Client: The target is arginyl-tRNA-protein transferase: MTEQTIKVVIVDDHQVVIDGFMARLQLEPDIDVIGTASNGIEALEVISQLDPDVILMDISMPIMNGIDATAQIKKQYPDAKVLMLTMHDNREYIMKVMQVGAMGYMLKEISAEKMVQAIKTVNQGATYFCETTSQTIFTQATVPISDPEVNPLSRREEGILKHVAQGLSSKQIAKALDISYRTVETHRQNIKHKLDLHSTAELAKYALEKGLVD

My starting minibinder is: SRYDDLKFAAYMAAMAYQNARVLGGDAKAALQNFLEIMSQLADMAPQQEAQNLMDEYLEKLTEAHENGIFLSQQELVKIVAEFLERLDRIRQ

The predicted pose of the binder on its target:
């Protein structure tokens, strides 16, 4: 059984850029460039006629730029998968790209290997961003390990834990905080996970040891 | 600012959660990281309303995950944008 190829449309107002992408993709048996367009309006027509799996969309184009074109494409074709092409890794562009419904972005000078990876990622329905952006997210999520006073709990979680240690039931805590019973249960599960604890008794012991109750 | 950095991180964490669902990664861990970033944003506001807002989204996202509801990239972006808009209003 032959695996189905990924049908790609390339949208860029510079033919040299289109030719460069095609040359990089021509050796890939899994990818078939089925059409091109030179502006956002032409892109809409080509997409309606060819029904591509992935659309490579230049941001900076005359007549209709790639962000506006993507917004119109997603309005008309909600399942369309657009991967934006940009010259710069700019946080404001990344946010705007996501907000118009694109499945990510890549730099125009990306290697052929990473371009294929990006196309395949987007075709699966996942979001692609350059490695620098992905590394930044992982770094921001890392908790400093050298601070012995790092409190892993949010203010709300501390409040929940304090009430648990005082012997309140989830229903009593929900009433005291004016939140749903289910929300209290969710907080208790998250606290257990964060602290690697498994029972109410362990939660109460932790709160007592940390001085949250006397 | 740290608040602006966390706003960007919230969008990225939401996408990492969606990607874990699509690509077969650890979706529960990605959801926990996403919720943690939102919680840190809420903690930067002194108002009780920010904690109530965070509780609302905690319940919404946790319930969707536990029920196997698939949230698209576009739906997650809208959820984050709505949360941040409401949080910004509380902070004013």
């Amino acid at each position: 059984m032959t695996e189905q190829t990924i049908k790609v449309v390339i949208v860029d107002d510079h033919q040299v850029v289109i030719d460069g992408f095609m040359a990089r993709l021509q050796l890939e048996p899994d990818i078939d460039v089925i059409g091109t367009a030179s502006n956002g309006i032409e892109a809409l027509e080509v997409i309606s006629q060819l029904d591509p799996d992935v659309i490579l969309m230049d941001i900076s184009m005359p007549i209709m730029n790639g962000i506006d074109a993507t917004a119109q494409i997603k309005k008309q074709y909600p399942d369309a998968k657009v991967l934006m092409l940009t010259m710069h890794d700019n946080r404001e562009y990344i946010m705007k790209v996501m907000q118009v419904g694109a499945m990510g972005y890549m730099l125009k000078e990306i290697s052929a290997e990473k371009m294929v990876q990006a196309i395949k990622t987007v075709n699966q329905g996942a979001t692609y961003f350059c490695e620098t952006t992905s590394q930044t997210i992982f770094t921001q999520a890392t908790v400093p390990i050298s601070d012995p006073e790092v409190n892993p709990l949010s203010r709300r979680e501390e409040g929940i834990l304090k009430h648990v240690a005082q012997g309140l039931s989830s229903k009593q805590i929900a009433k005291a905080l004016d939140i749903s019973y289910r929300t209290v249960e969710t907080h208790r599960q998250n606290i257990k996970h964060k602290l690697d604890l498994h029972s109410t008794a362990e939660l109460a012991k932790y709160a007592l040891e940390k001085g949250l109750v006397d | 600012s740290r608040y602006d950095d966390l706003k960007f991180a919230a969008y990225m964490a939401a996408m990492a959660y969606q990607n874990a669902r699509v690509l077969g990664g650890d979706a529960k861990a990605a959801l926990q990281n996403f919720l943690e970033i939102m919680s840190q944003l809420a903690d930067m506001a002194p108002q009780q309303e920010a904690q109530n807002l965070m509780d609302e989204y905690l319940e919404k996202l946790t319930e969707a995950h536990e029920n196997g509801i698939f949230l698209s990239q576009q739906e997650l972006v809208k959820i984050v944008a709505e949360f941040l808009e409401r949080l910004d209003r509380i902070r004013q």

Consultant: All structures and binding effects discussed here are inferred by computation, not measured.

Client: How would N19→M/V22→K change the interaction with the target?

Consultant: It would weaken it, by prediction. In binder helix 1, N19 hydrogen-bonds to the backbone of target T127, while V22 rests against target Q124, G125 and A126. Methionine makes no lasting contact, lysine only grazes this patch, and binder L23 loses its hold too. The starting design remains our reference, the best so far.

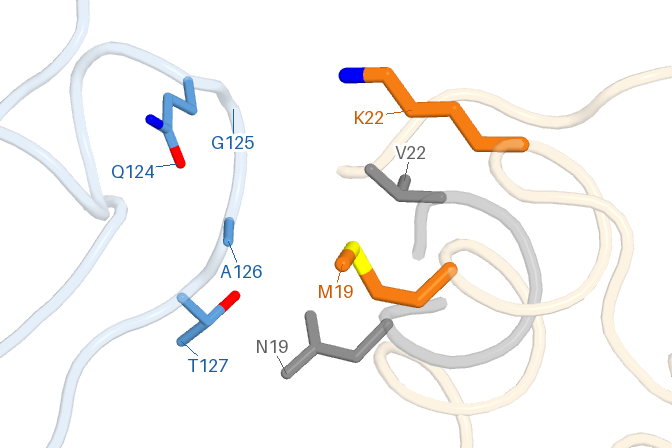
N19→M/V22→K beside target Q124, G125, A126 and T127, with old side chains gray, new ones orange and target residues blue. Each close-up shows one of several predicted models, with close polar atoms joined by dashes; a bond that most other predictions lack is treated as absent in the text.

Client: Is the N19→D/L58→M/Q73→Y variant likely to gain or lose affinity?

Consultant: Likely neither; predicted affinity holds, and the reference stays. D19 adds a hydrogen bond to target T127, and M58 reaches target T183. Y73 packs near target M103 but gives up glutamine's bonds to the target backbone. Gains and losses may cancel, or each may be small.

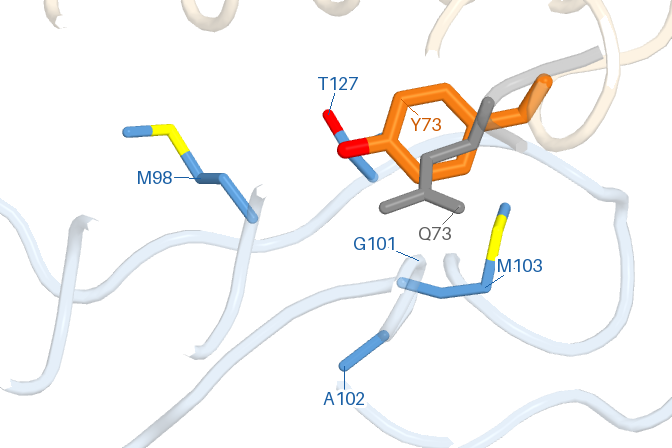
Q73→Y with target M98, G101, A102, M103 and T127.

Client: How would you describe the impact of A16→E/N19→D on binding?

Consultant: Positive, the predictions say. E16 lies against target F138, where alanine had no steady contact. D19 keeps the backbone bond to target T127 and again adds another. Since D19 also appears in the previous, neutral variant, E16 may matter here, but neither is tested alone. This becomes the reference.

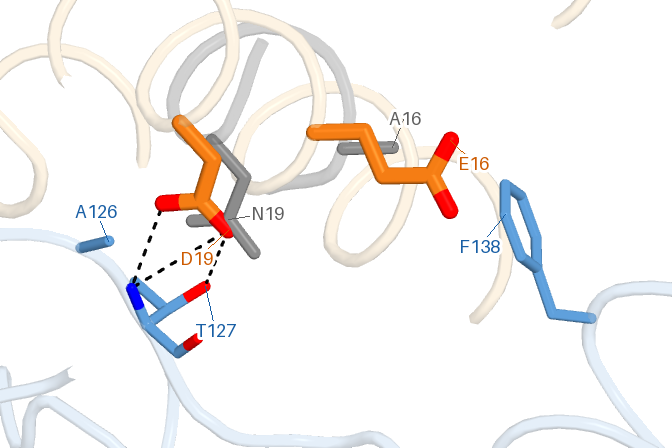
A16→E/N19→D with target A126, T127 and F138.

Client: Is F8→M/V77→T worth pursuing for binding?

Consultant: Not for binding, which is predicted to stay about level, so the reference stands. Binder F8 covers a largely hydrophobic target patch including I94, M95 and I137. Methionine retains only target R91 and M95, suggesting that an aromatic ring is dispensable. T77, similar in shape to valine, still meets target M98 and Q99.

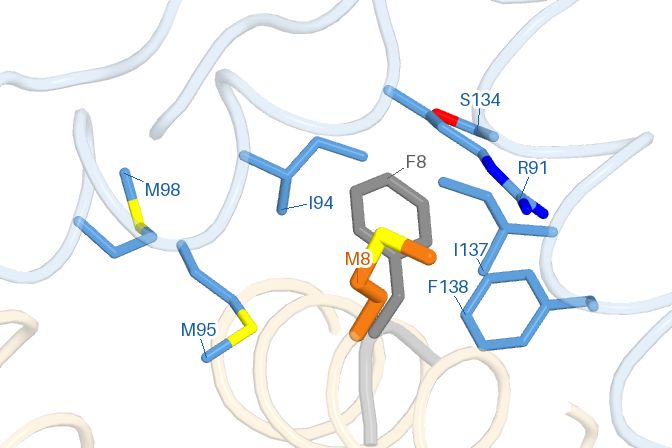
F8→M with target R91, I94, M95, M98, S134, I137 and F138.

Client: Is F8→G/A45→Q/D55→E something I'd regret ordering?

Consultant: Probably; predicted binding gets far worse. Glycine leaves the hydrophobic patch almost bare and may loosen helix 1. Q45 preserves the backbone bond to target R155. The longer E55 keeps the salt bridge to target R156 but leaves I179 and T183, while binder Q51 and N52 disengage from R156. None of this carries forward.

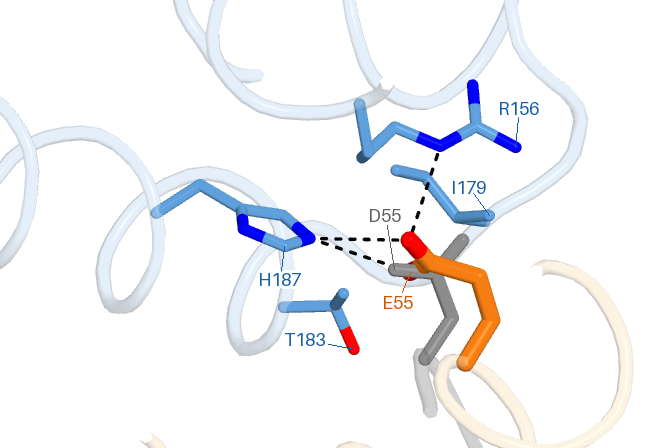
D55→E with target R156, I179, T183 and H187.

Client: Briefly, what is the expected effect of A45→K/D55→G?

Consultant: It is expected to diminish binding, so we keep the reference. In helix 3, D55 pairs with target R156 and hydrogen-bonds to target H187; glycine does neither. K45, in the binder's loop, loses the backbone bond to target R155. Removing an acid and adding a base probably suits these arginines poorly.

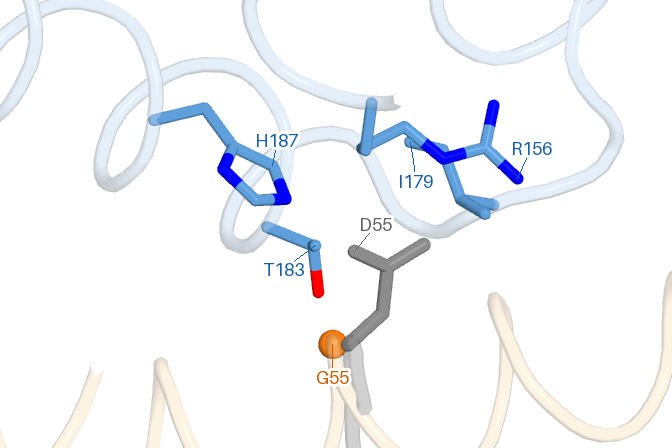
D55→G with target R156, I179, T183 and H187.

Client: How would A9→R/L23→E/Q74→D change the interaction?

Consultant: It would weaken it greatly, by prediction, and the reference stays. No reliable bound arrangement emerges, so there are no new contacts to interpret. In the reference, A9 sits against target F138 and L23 against target A126. Charged replacements may disrupt that nonpolar packing, but the cause is uncertain.

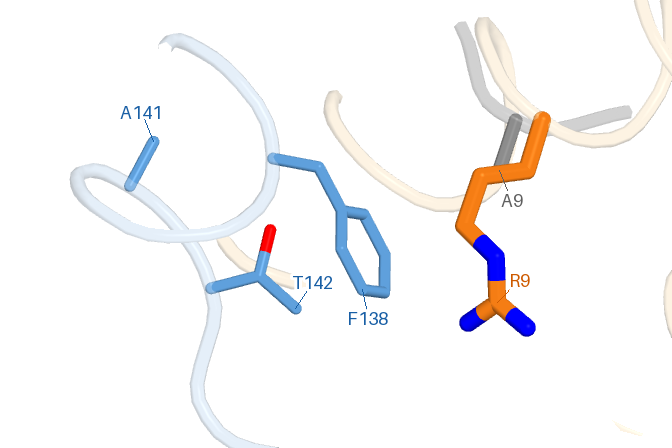
A9→R with target F138, A141 and T142.

Client: Assess whether F8→L/Y11→F/A81→D is likely to gain or lose affinity.

Consultant: It is predicted to gain affinity. L8 still covers target I94, M95 and I137. F11 keeps its ring against target M95 and M98 but loses tyrosine's hydrogen bond to target Q99. In helix 4, D81 now bonds to Q99, where alanine had no steady contact. This division of nonpolar and polar roles may help. All three substitutions enter the reference.

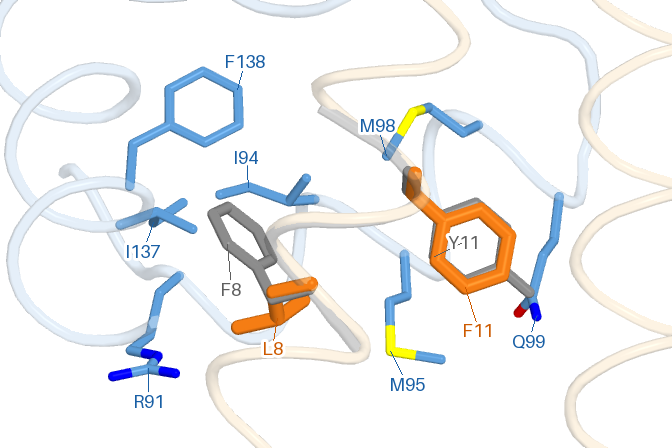
F8→L/Y11→F with target R91, I94, M95, M98, Q99, I137 and F138.

Client: What impact would Q18→H/A45→S/L58→M have?

Consultant: A positive one, as modelled, making this the new reference. The contacts don't readily explain it. H18 loses glutamine's bond to the backbone of target G125, S45 keeps the backbone bond to target R155, and M58 meets target T186 and H187 as leucine did.

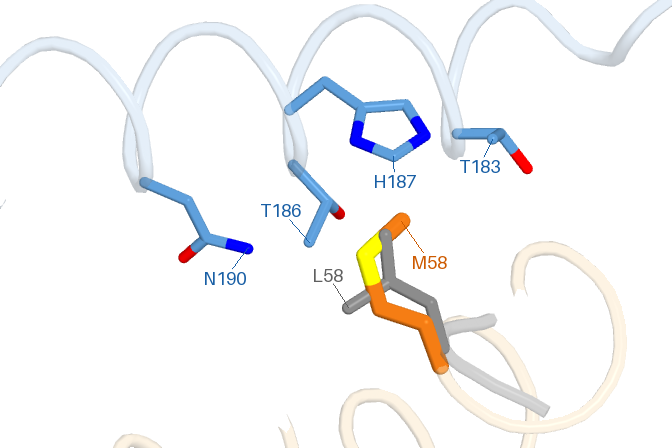
L58→M with target T183, T186, H187 and N190.

Client: Is the K7→H/F11→Y/E36→D variant worth pursuing?

Consultant: No, it is predicted to bind worse than the reference. H7 makes fuller contact with target M95, and D36 keeps the salt bridge to target K194. However, Y11 no longer touches target Q99, and binder L8 slips off target I94 and S134. Poorer seating of helix 1 may be responsible.

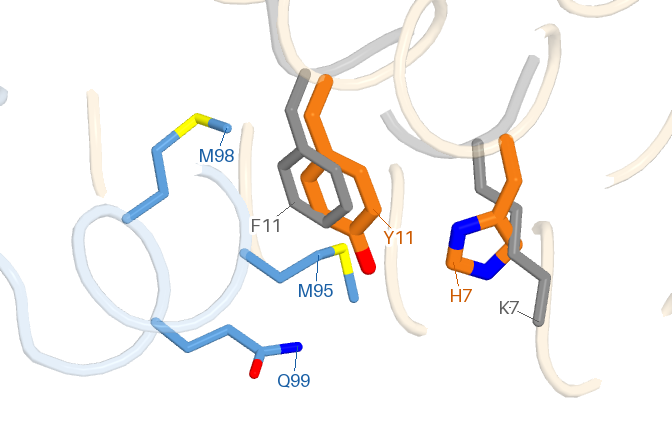
K7→H/F11→Y with target M95, M98 and Q99.

Client: Would I regret ordering N52→L/E59→K/E66→K?

Consultant: Probably; computed binding falls below the reference. Along helix 3, N52 hydrogen-bonds to target R156, E59 bonds to target S180, and E66 forms a salt bridge with target R182. None of the replacements holds a steady contact. Leucine's side chain cannot hydrogen-bond, and this basic surface plausibly repels the lysines.

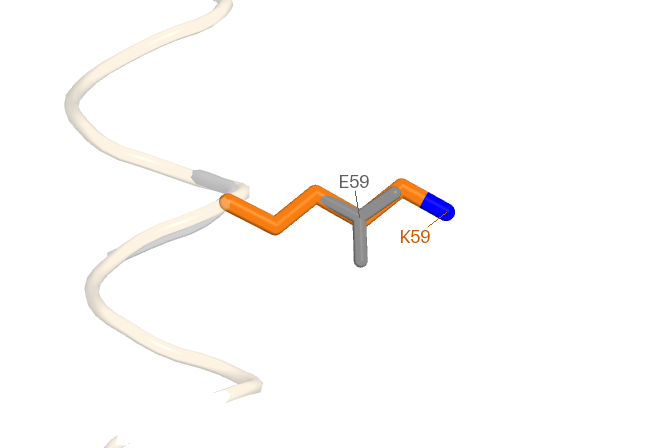
E59→K, with the old binder overlaid on the new pose and no target residue near enough to draw.

Client: For my report, what is the expected effect of Q32→K/T62→E/Q73→A?

Consultant: Essentially no effect is expected, so the reference stands. K32 loses the hydrogen bond to target H193, and E62, like threonine, only skims target R182 and T186. A73 still touches target M103 but drops the bonds to the target backbone. As with Y73 earlier, those bonds appear dispensable.

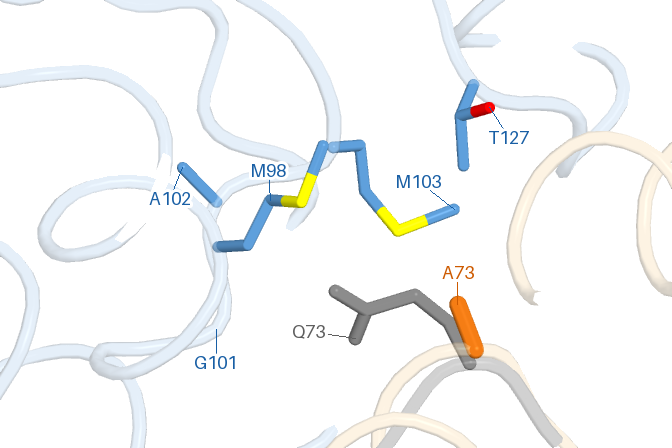
Q73→A with target M98, G101, A102, M103 and T127.

Client: How would D5→T/M15→R/Q73→R alter the interaction?

Consultant: It would weaken it sharply against the reference, by prediction. T5 trades the salt bridge with target R91 for a hydrogen bond. R15 bonds to target T127 but puts charge where methionine met the hydrophobic target residues M98 and F129. R73 brings positive charge near target K74. Any of these could contribute.

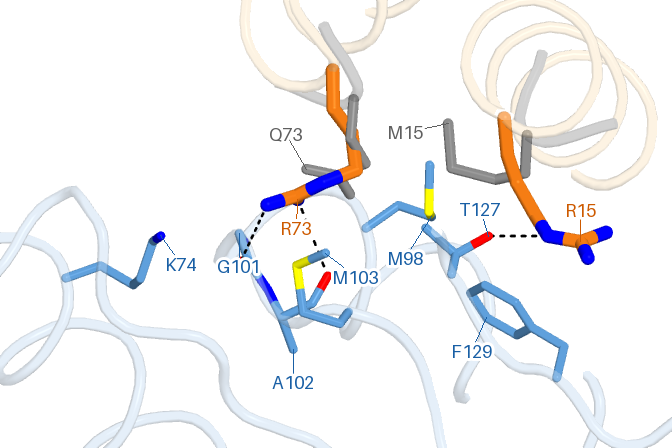
M15→R/Q73→R with target K74, M98, G101, A102, M103, T127 and F129.

Client: Is L23→I/D43→Y/Q51→L likely to gain or lose affinity?

Consultant: It is predicted to lose affinity, so it isn't kept. I23 and L51 retain their predecessors' partners. The clearest change is in helix 2, where D43 makes backbone-mediated hydrogen bonds with target R155, whereas Y43 only touches target S154. Losing that polar attachment is a plausible cause.

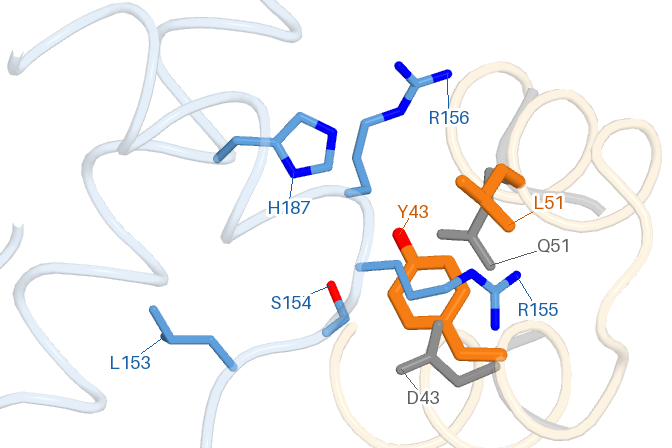
D43→Y/Q51→L with target L153, S154, R155, R156 and H187.

Client: How would you describe the impact of L8→V/V77→Y?

Consultant: Negative, as modelled; the reference holds. V8 touches target M95 and I137 but lacks leucine's contacts with I94 and S134. Valine is shorter and less suited to a helix, which may matter. Y77 keeps target M98 and Q99 as partners, though its bulk could also carry a cost.

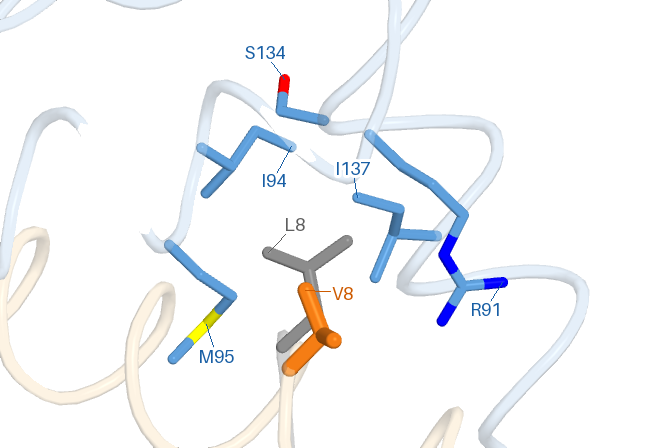
L8→V with target R91, I94, M95, S134 and I137.

Client: Is A9→L/M15→S/N52→Y worth pursuing for binding?

Consultant: No, it is predicted to bind far worse. L9 adds target I137 to its contact with F138, but binder M12 loses F138. Small, polar S15 no longer reaches target M98 or F129. Y52 leaves target R156 for L177 and I179. The new contacts apparently cannot offset those lost.

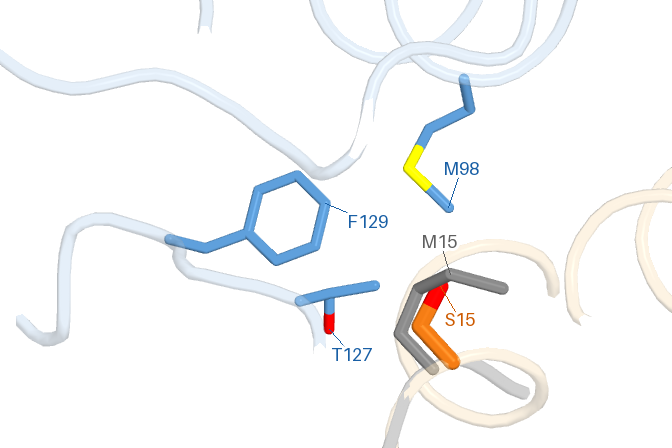
M15→S with target M98, T127 and F129.

Client: Which design comes out best overall?

Consultant: The one combining A16→E/N19→D, F8→L/Y11→F/A81→D and Q18→H/A45→S/L58→M, which is predicted to bind far better than the start, with a confidently modelled interface: SRYDDLKLAAFMAAMEYHDARVLGGDAKAALQNFLEIMSQLADMSPQQEAQNLMDEYMEKLTEAHENGIFLSQQELVKIVDEFLERLDRIRQ

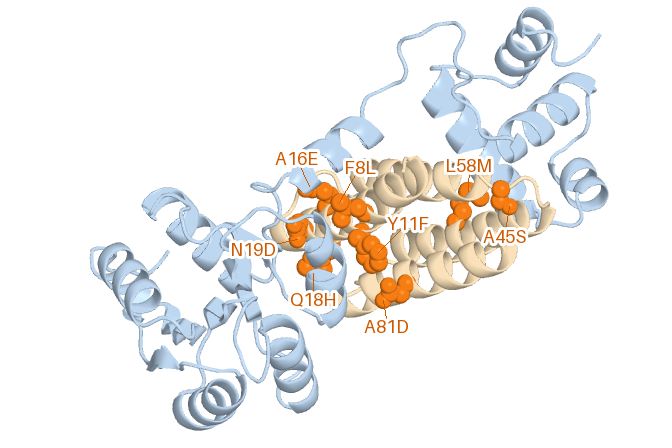
The final complex, with the target pale blue, the binder pale orange and side chains that differ from the start as orange spheres.

Client: What does this target want from a binder?

Consultant: Because substitutions come in groups, individual preferences are inferences. The predictions favor a hydrophobic face on helix 1 against target I94, M95, M98, F129 and F138: leucine or a larger nonpolar residue at binder position 8, alanine at 9, phenylalanine at 11, and methionines at 12 and 15. Around it they favor binder D5 by target R91, E16 by F138, D19 by T127, and D81 by Q99.

Opposite target R155, R156 and R182, they favor acidic and polar binder residues, notably D43, N52, D55, E59 and E66. Binder position 73 seems more forgiving, accepting alanine or tyrosine. The predictions argue against glycine or valine at 8, bulk at 9, arginine or serine at 15, giving up position 19's backbone bond, and placing positive charge near the target's basic residues.